The target is a TIGR03067 domain-containing protein from Planctomycetia, possibly one domain of a longer chain. The site we are looking at spans several strands and their neighbouring loops, and the binder is an antibody Fv.

The target's sequence: MADDESADTKDQTVQGTWVLQSAIAEGSTVLTKGAAEITLGKETYLTRMSGNVVDKGTYIENKNQKPWRMDLVSKQLDGKLQAIYKLEKGQLIVCYAIGKDTMRPKAFDAGRPGVVVITYKRK

The starting design: VH: QVQLVQSGAEVKKPGSSVKVSCKASGGTSSSYAISWVRQAPGQGLEWMGGIIMRSGTANYAQKFQGRVTITADESTSTAYMELSSLRSEDTAVYYCARAEYFPFIATILYWGRGTLVTVSS VL: DIQMTQSPSTLSASVGDRVTITCRASEGDIAYVAWYQQKPGKAPKLLIYKNSNLQSGVPSRFSGSRSGTEFTLTISSLQPDDFATYYCQQENILSGTFGGGTKVEIK

Predicted structure:
Amino acid sequence: MADDESADTKDQTVQGTWVLQSAIAEGSTVLTKGAAEITLGKETYLTRMSGNVVDKGTYIENKNQKPWRMDLVSKQLDGKLQAIYKLEKGQLIVCYAIGKDTMRPKAFDAGRPGVVVITYKRK
Amino acid sequence: QVQLVQSGAEVKKPGSSVKVSCKASGGTSSSYAISWVRQAPGQGLEWMGGIIMRSGTANYAQKFQGRVTITADESTSTAYMELSSLRSEDTAVYYCARAEYFPFIATILYWGRGTLVTVSS
Amino acid sequence: DIQMTQSPSTLSASVGDRVTITCRASEGDIAYVAWYQQKPGKAPKLLIYKNSNLQSGVPSRFSGSRSGTEFTLTISSLQPDDFATYYCQQENILSGTFGGGTKVEIK
């Protein structure tokens, strides 16, 4: 049986269009399946709801630490989201703190006050 | 400090439309949403919809889908709510409210004074 | 749209009473609820946001909590200024529905 660990790491990309499956805060669903899409380009992103752009900006990944980090500079928020993310089972999972004075989360804990965990599936 | 100035009271006939404006001023950020909430005499608060000001993207309560249009002019910090095919039960005070927006979460912090719309034959 | 069922619709109480008002979401999960106070002829005023955060300037006798799909506003010791109508609201830009309101009246 071949070891699949290296191939997954090397070929994983966040680029593409992803459909929101859930957004969970404090253990409860904030958004229903299909409520939003995110399109990640090389250094840019767009978020759409019902076909309309609701946010756009740039992003930077850092895979030198676990969990992997993503910084999103949001035009809609006029600010930065300091996130952690992972790619698992065909899903993009992103976690960041809710609000302006936010520290990067250390874990994907949707029960923890003040964070949201968003699960996307490739379109 | 944030201020919300709404257009003045209106008297309308059944079958017509009304367009209410809401100008937001003050505050240090253009990253906010405007919600429209109405209250018929003696009744509770009813969310009609809201708009993300910078993107112009509106969302509507199911009850009003097809009759309400919410728009925004970010350059003047003004939101508009237009309700068509008016009926007597649309008589209400129409509030605009400014919400702190953080992706998909909206907390109303500031309310306008309201605009009375009376629909009568 | 998620319905917010607020109870009771009317509550008679005396100064000094502990008052509890609840809202329940009809379907799905919701994470955050805000609570508003409204007096006749006035726009609503924010009391509590994100379930339990007290807005600046609101007296500490007001508190909010969540248990499952049930959200609660509590006034620990009712004061004369607290006779008003109270509303809960889902804090969601896609669906910001309000509860039906609770009128708190003097007994």

Numbering runs sequentially along each chain. Binder residues are marked heavy or light, and all others belong to the target. Every structure and every effect on binding comes from a computer model, with nothing measured.

## Round 1

We begin with heavy T57S/light L94Y. Heavy Thr57 touches Asn52 and Val54 and hydrogen-bonds to the Val53 backbone, while light Leu94 rests on Met49. According to the structural model, the pair sharply decreases binding. No reliable pose emerges, so we cannot tell whether the lost methyl or the added ring is responsible. The starting design remains the current lead.

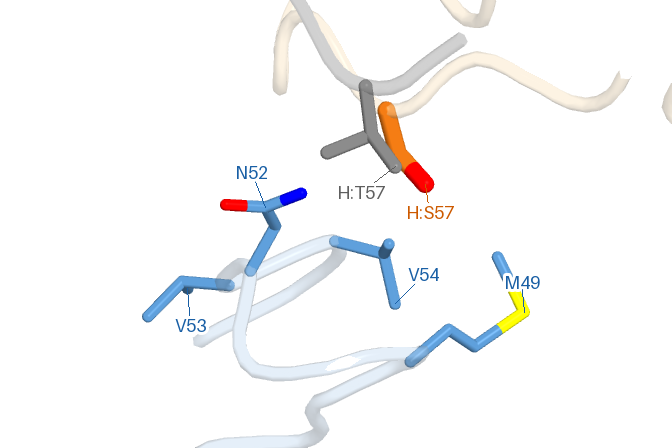
Heavy T57S, overlaid on the earlier pose near Asn52, Val53 and Val54, with the old side chain gray, the new orange and target residues blue. In every panel, a dashed line is a polar contact in that particular model; the discussion ignores those that don't recur across predictions.

## Round 2

Next is heavy R54K/light Y32L. Heavy Arg54 lies against Lys75 and Gln76, hydrogen-bonding to the Lys75 backbone. Light Tyr32 touches Ala25 and Ile98 and hydrogen-bonds to Glu26. This variant's predicted engagement with the target fades. Its placement is uncertain, though either swap could disturb a hydrogen bond. We keep neither.

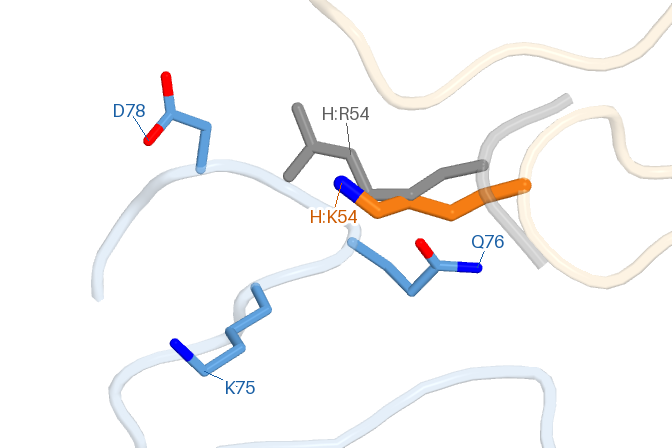
Heavy R54K beside Lys75, Gln76 and Asp78.

## Round 3

In heavy Y101W/light L94F, the outgoing heavy Tyr101 touches Gln76, and light Leu94 touches Met49. Modelled with the target, this variant is seemingly a much weaker binder, and we drop it. There is no trustworthy pose to inspect. Both pairs putting a ring at light 94 have fared badly, which suggests crowding without proving it.

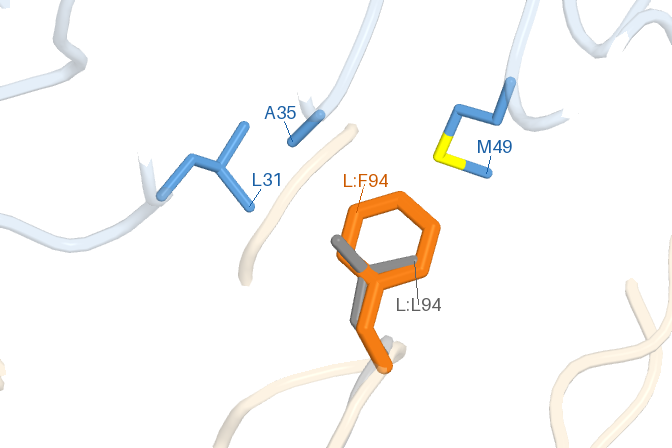
Light L94F, overlaid on the earlier pose near Leu31, Ala35 and Met49.

## Round 4

Now take heavy S55L/light D29S. Heavy Ser55 only grazes Val53, Val54 and Gln76, and light Asp29 sits against the target's Thr29. This form is predicted to grip far more tightly, and it becomes the current lead.

Heavy Leu55 nestles against Val53, Val54, Lys56, Lys75 and Gln76. Light Ser29 makes backbone hydrogen bonds with Thr32 and touches Ala35. The whole pose shifts, bringing light Ile30 onto Leu31 and taking heavy Phe102 off Ile98. Leucine plausibly buries surface that serine left open, but the swaps share the credit.

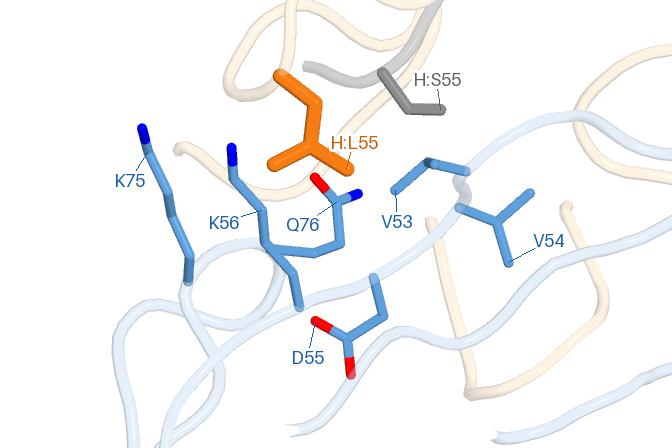
Heavy S55L among Val53, Val54, Lys56, Lys75 and Gln76.

## Round 5

Heavy Y101F/P103R changes heavy Tyr101, now on Gln76 and Leu77, and heavy Pro103, on Tyr96 and Ile98. Given these swaps, the model would expect essentially unaltered binding. Heavy Phe101 keeps Gln76, heavy Arg103 touches Leu81 and Tyr96, and heavy Phe102 regains Ile98, while heavy Phe104 loses Leu20 and Ala36. Gains and losses may cancel, and the current lead stands.

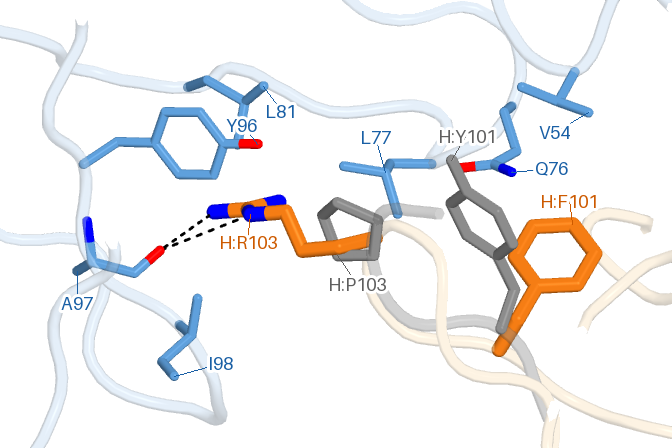
Heavy Y101F/P103R with Gln76, Leu77, Leu81, Tyr96 and Ile98.

## Round 6

With heavy R54L/T57R, we replace heavy Arg54, now salt-bridged to Asp78, and heavy Thr57, which hydrogen-bonds to the Val53 backbone. The model predicts a steep fall in binding, so we keep neither. It finds no dependable pose. Leucine's side chain cannot hydrogen-bond, and arginine may be too long to fit against the strand.

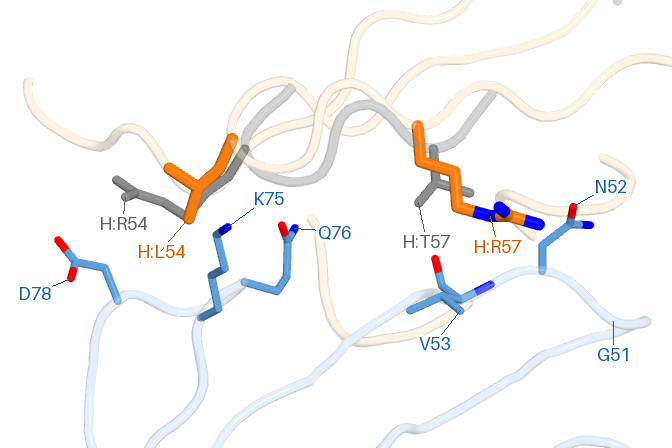
Heavy R54L/T57R, overlaid on the earlier pose near Asn52, Val53, Gln76 and Asp78.

## Round 7

Consider heavy N59F/F104L. Heavy Asn59 touches Asn52, and heavy Phe104 sits among Leu20, Leu31, Ala36, Met49 and Ile118. Computed engagement weakens, and the pair is set aside. Heavy Phe59 only brushes Asn52, while heavy Leu104 retains just Leu31 and Met49. Light residue 31 also loses its backbone bond to Val30. Leucine is probably too small for this hydrophobic pocket.

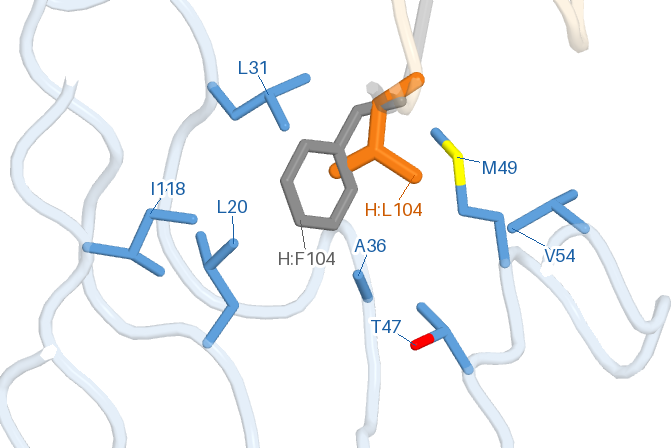
Heavy F104L among Leu20, Leu31, Ala36, Met49 and Ile118.

## Round 8

We turn to heavy R54N/light A31N. Heavy Arg54 touches Gln76 and pairs with Asp78, while light Ala31 bonds backbone to backbone with Val30. In the model this is seemingly a stronger binder, and it takes over as the current lead.

Heavy Asn54 gives up the salt bridge and hydrogen-bonds to the Lys75 backbone. Light Asn31 keeps alanine's contacts. A short polar side chain may suit heavy 54, although neither swap is tested alone.

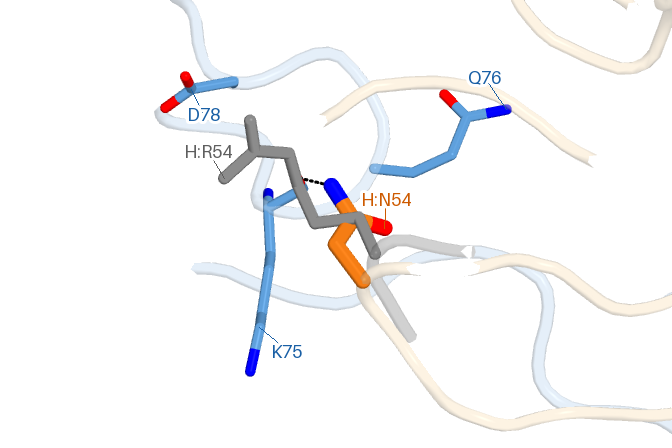
Heavy R54N beside Lys75, Gln76 and Asp78.

## Round 9

Heavy N54L/N59I replaces heavy Asn54, bonded to the Lys75 backbone, and heavy Asn59, now only skimming Asn52. The expected grip loosens, so both asparagines stay. Neither new side chain makes much contact, and heavy Pro103 leaves Ile98. Leucine is about asparagine's size but lacks its amide, so the missing hydrogen bond is a likely contributor.

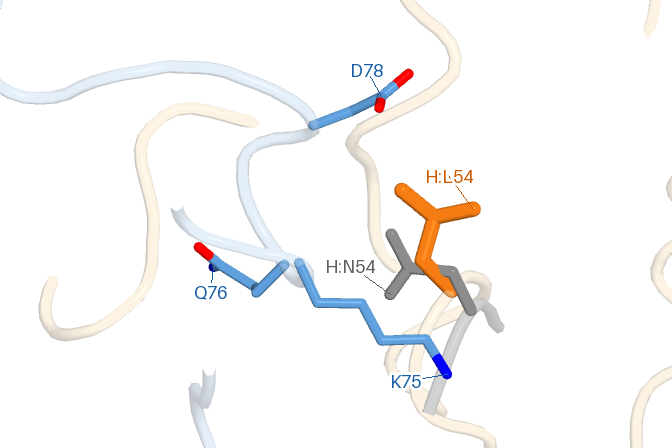
Heavy N54L beside Lys75, Gln76 and Asp78.

## Round 10

Here we have heavy S30Y/I52W. Heavy Ser30 grazes Asp78, and heavy Ile52 rests on Val54. The model expects diminished binding, and the current lead is unchanged. Heavy Tyr30 gains no real contact. Heavy Trp52 touches Gln76 instead of Val54, and heavy Thr57 loses its bond to Val53. The large ring may push this loop off the strand.

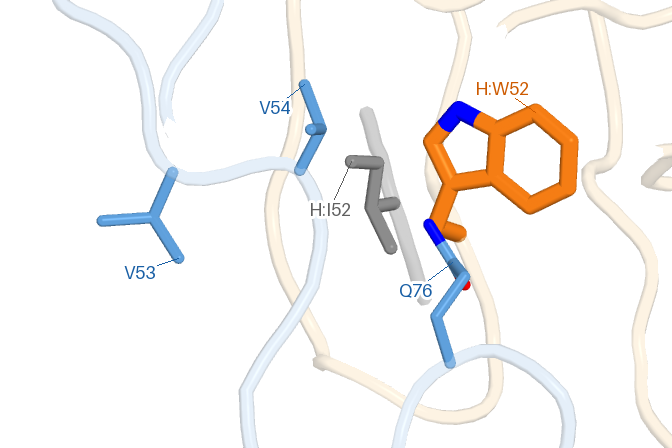
Heavy I52W near Val53, Val54 and Gln76.

## Round 11

Heavy S30N/F104Y revisits heavy Ser30, at the fringe of Asp78, and heavy Phe104, in its hydrophobic pocket. According to the model, binding is roughly unaffected. Heavy Asn30 finds no lasting partner. Heavy Tyr104 trades Leu20 and Ile118 for Thr47 and a hydrogen bond to Tyr120. The pocket appears to accept either ring, and we stay with the current lead.

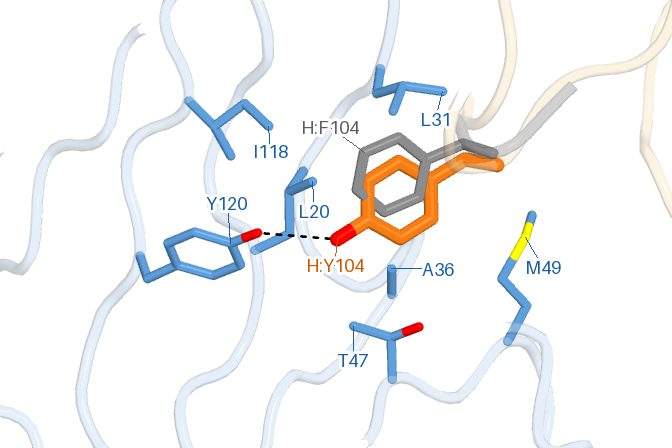
Heavy F104Y among Leu31, Ala36, Thr47, Met49 and Tyr120.

## Round 12

In heavy Y101I/light S29T, we replace heavy Tyr101, on Gln76 and Leu77, and light Ser29, backbone-bonded to Thr32. Predicted engagement intensifies, making this the current lead. Heavy Ile101 keeps Gln76, light Thr29 keeps the backbone bond, and Met49 passes from light Ile30 to light Ile93. These small changes do not clearly explain the gain.

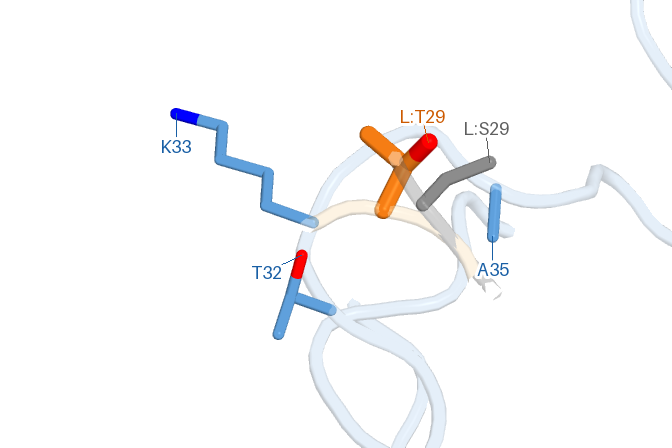
Light S29T near Thr32, Lys33 and Ala35.

## Round 13

Light T29G/N31Q alters light Thr29 and light Asn31, whose backbones bond with Thr32 and Val30 respectively. The modelled variant looks a far weaker binder, and we discard it. Light Gln31 keeps its backbone bond but no longer packs against Val30. Light Gly29 and neighbouring light Gly28 both lose their bonds to Thr32. Consecutive glycines may leave the loop too flexible to hold that pairing.

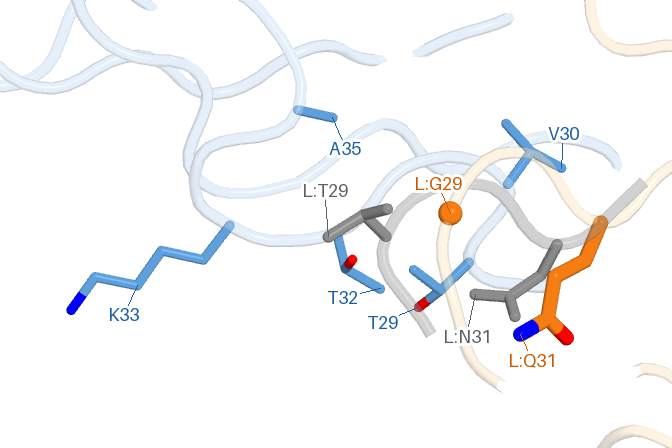
Light T29G/N31Q alongside Val30, Thr32 and Lys33.

## Round 14

Heavy F104S/light I30L changes heavy Phe104, in the pocket, and light Ile30, on Leu31. This form is predicted to hold on less tightly, and we leave it behind. Light Leu30 still touches Leu31, but heavy Ser104 reaches only Met49, and light Ile93 loses Met49 and Gln76. An underfilled pocket is the likely cause, as with leucine earlier.

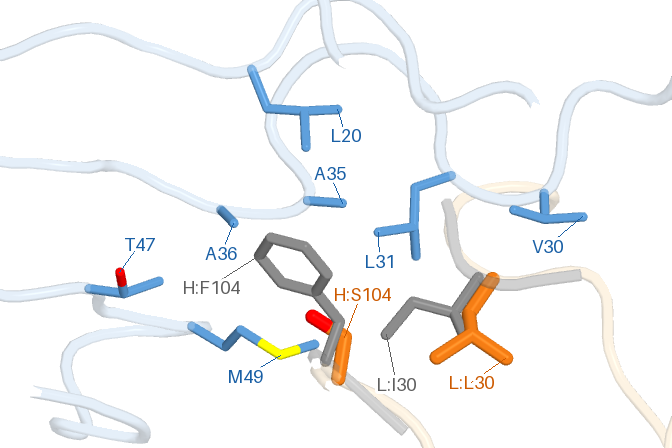
Heavy F104S/light I30L with Leu20, Leu31, Ala36 and Met49.

## What this target wants

The best design comes from round 12 and carries heavy R54N/S55L/Y101I and light D29T/A31N. It is predicted to bind far better than the start, with a confidently modelled interface.

Its sequence: VH: QVQLVQSGAEVKKPGSSVKVSCKASGGTSSSYAISWVRQAPGQGLEWMGGIIMNLGTANYAQKFQGRVTITADESTSTAYMELSSLRSEDTAVYYCARAEIFPFIATILYWGRGTLVTVSS VL: DIQMTQSPSTLSASVGDRVTITCRASEGTINYVAWYQQKPGKAPKLLIYKNSNLQSGVPSRFSGSRSGTEFTLTISSLQPDDFATYYCQQENILSGTFGGGTKVEIK

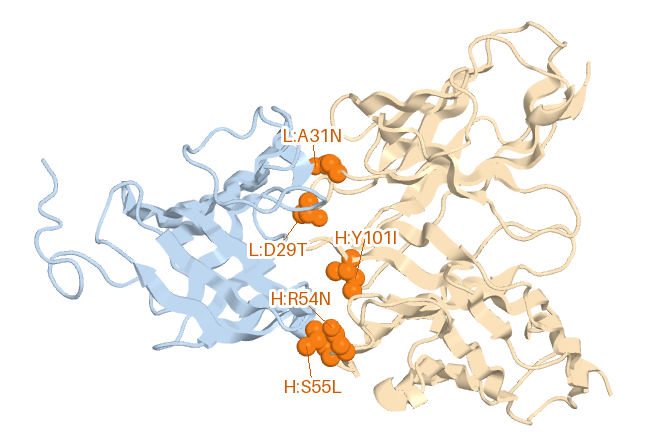
The final complex, with the target pale blue, the binder pale orange and side chains changed from the start as orange spheres.

Since the swaps came in pairs, preferences at single positions remain inferences. The predictions favor an aromatic ring at heavy 104, phenylalanine or tyrosine, in the pocket around Leu31, Ala36 and Met49. Along Val53, Val54, Lys75 and Gln76, they favor aliphatic residues at heavy 52 and 55, with asparagine at heavy 54 and threonine at heavy 57 bonding to the target's backbone. Isoleucine suffices at heavy 101 against Gln76. On the light chain, they favor serine or threonine at 29 and asparagine at 31, with the loop's backbone paired to Thr32 and Val30.

They argue against shrinking heavy 104, leucine at heavy 54, tryptophan at heavy 52 or 101, rings at light 94 and glycine at light 29. In the model, this target wants its hydrophobic pocket filled and its exposed backbone supplied with hydrogen-bond partners.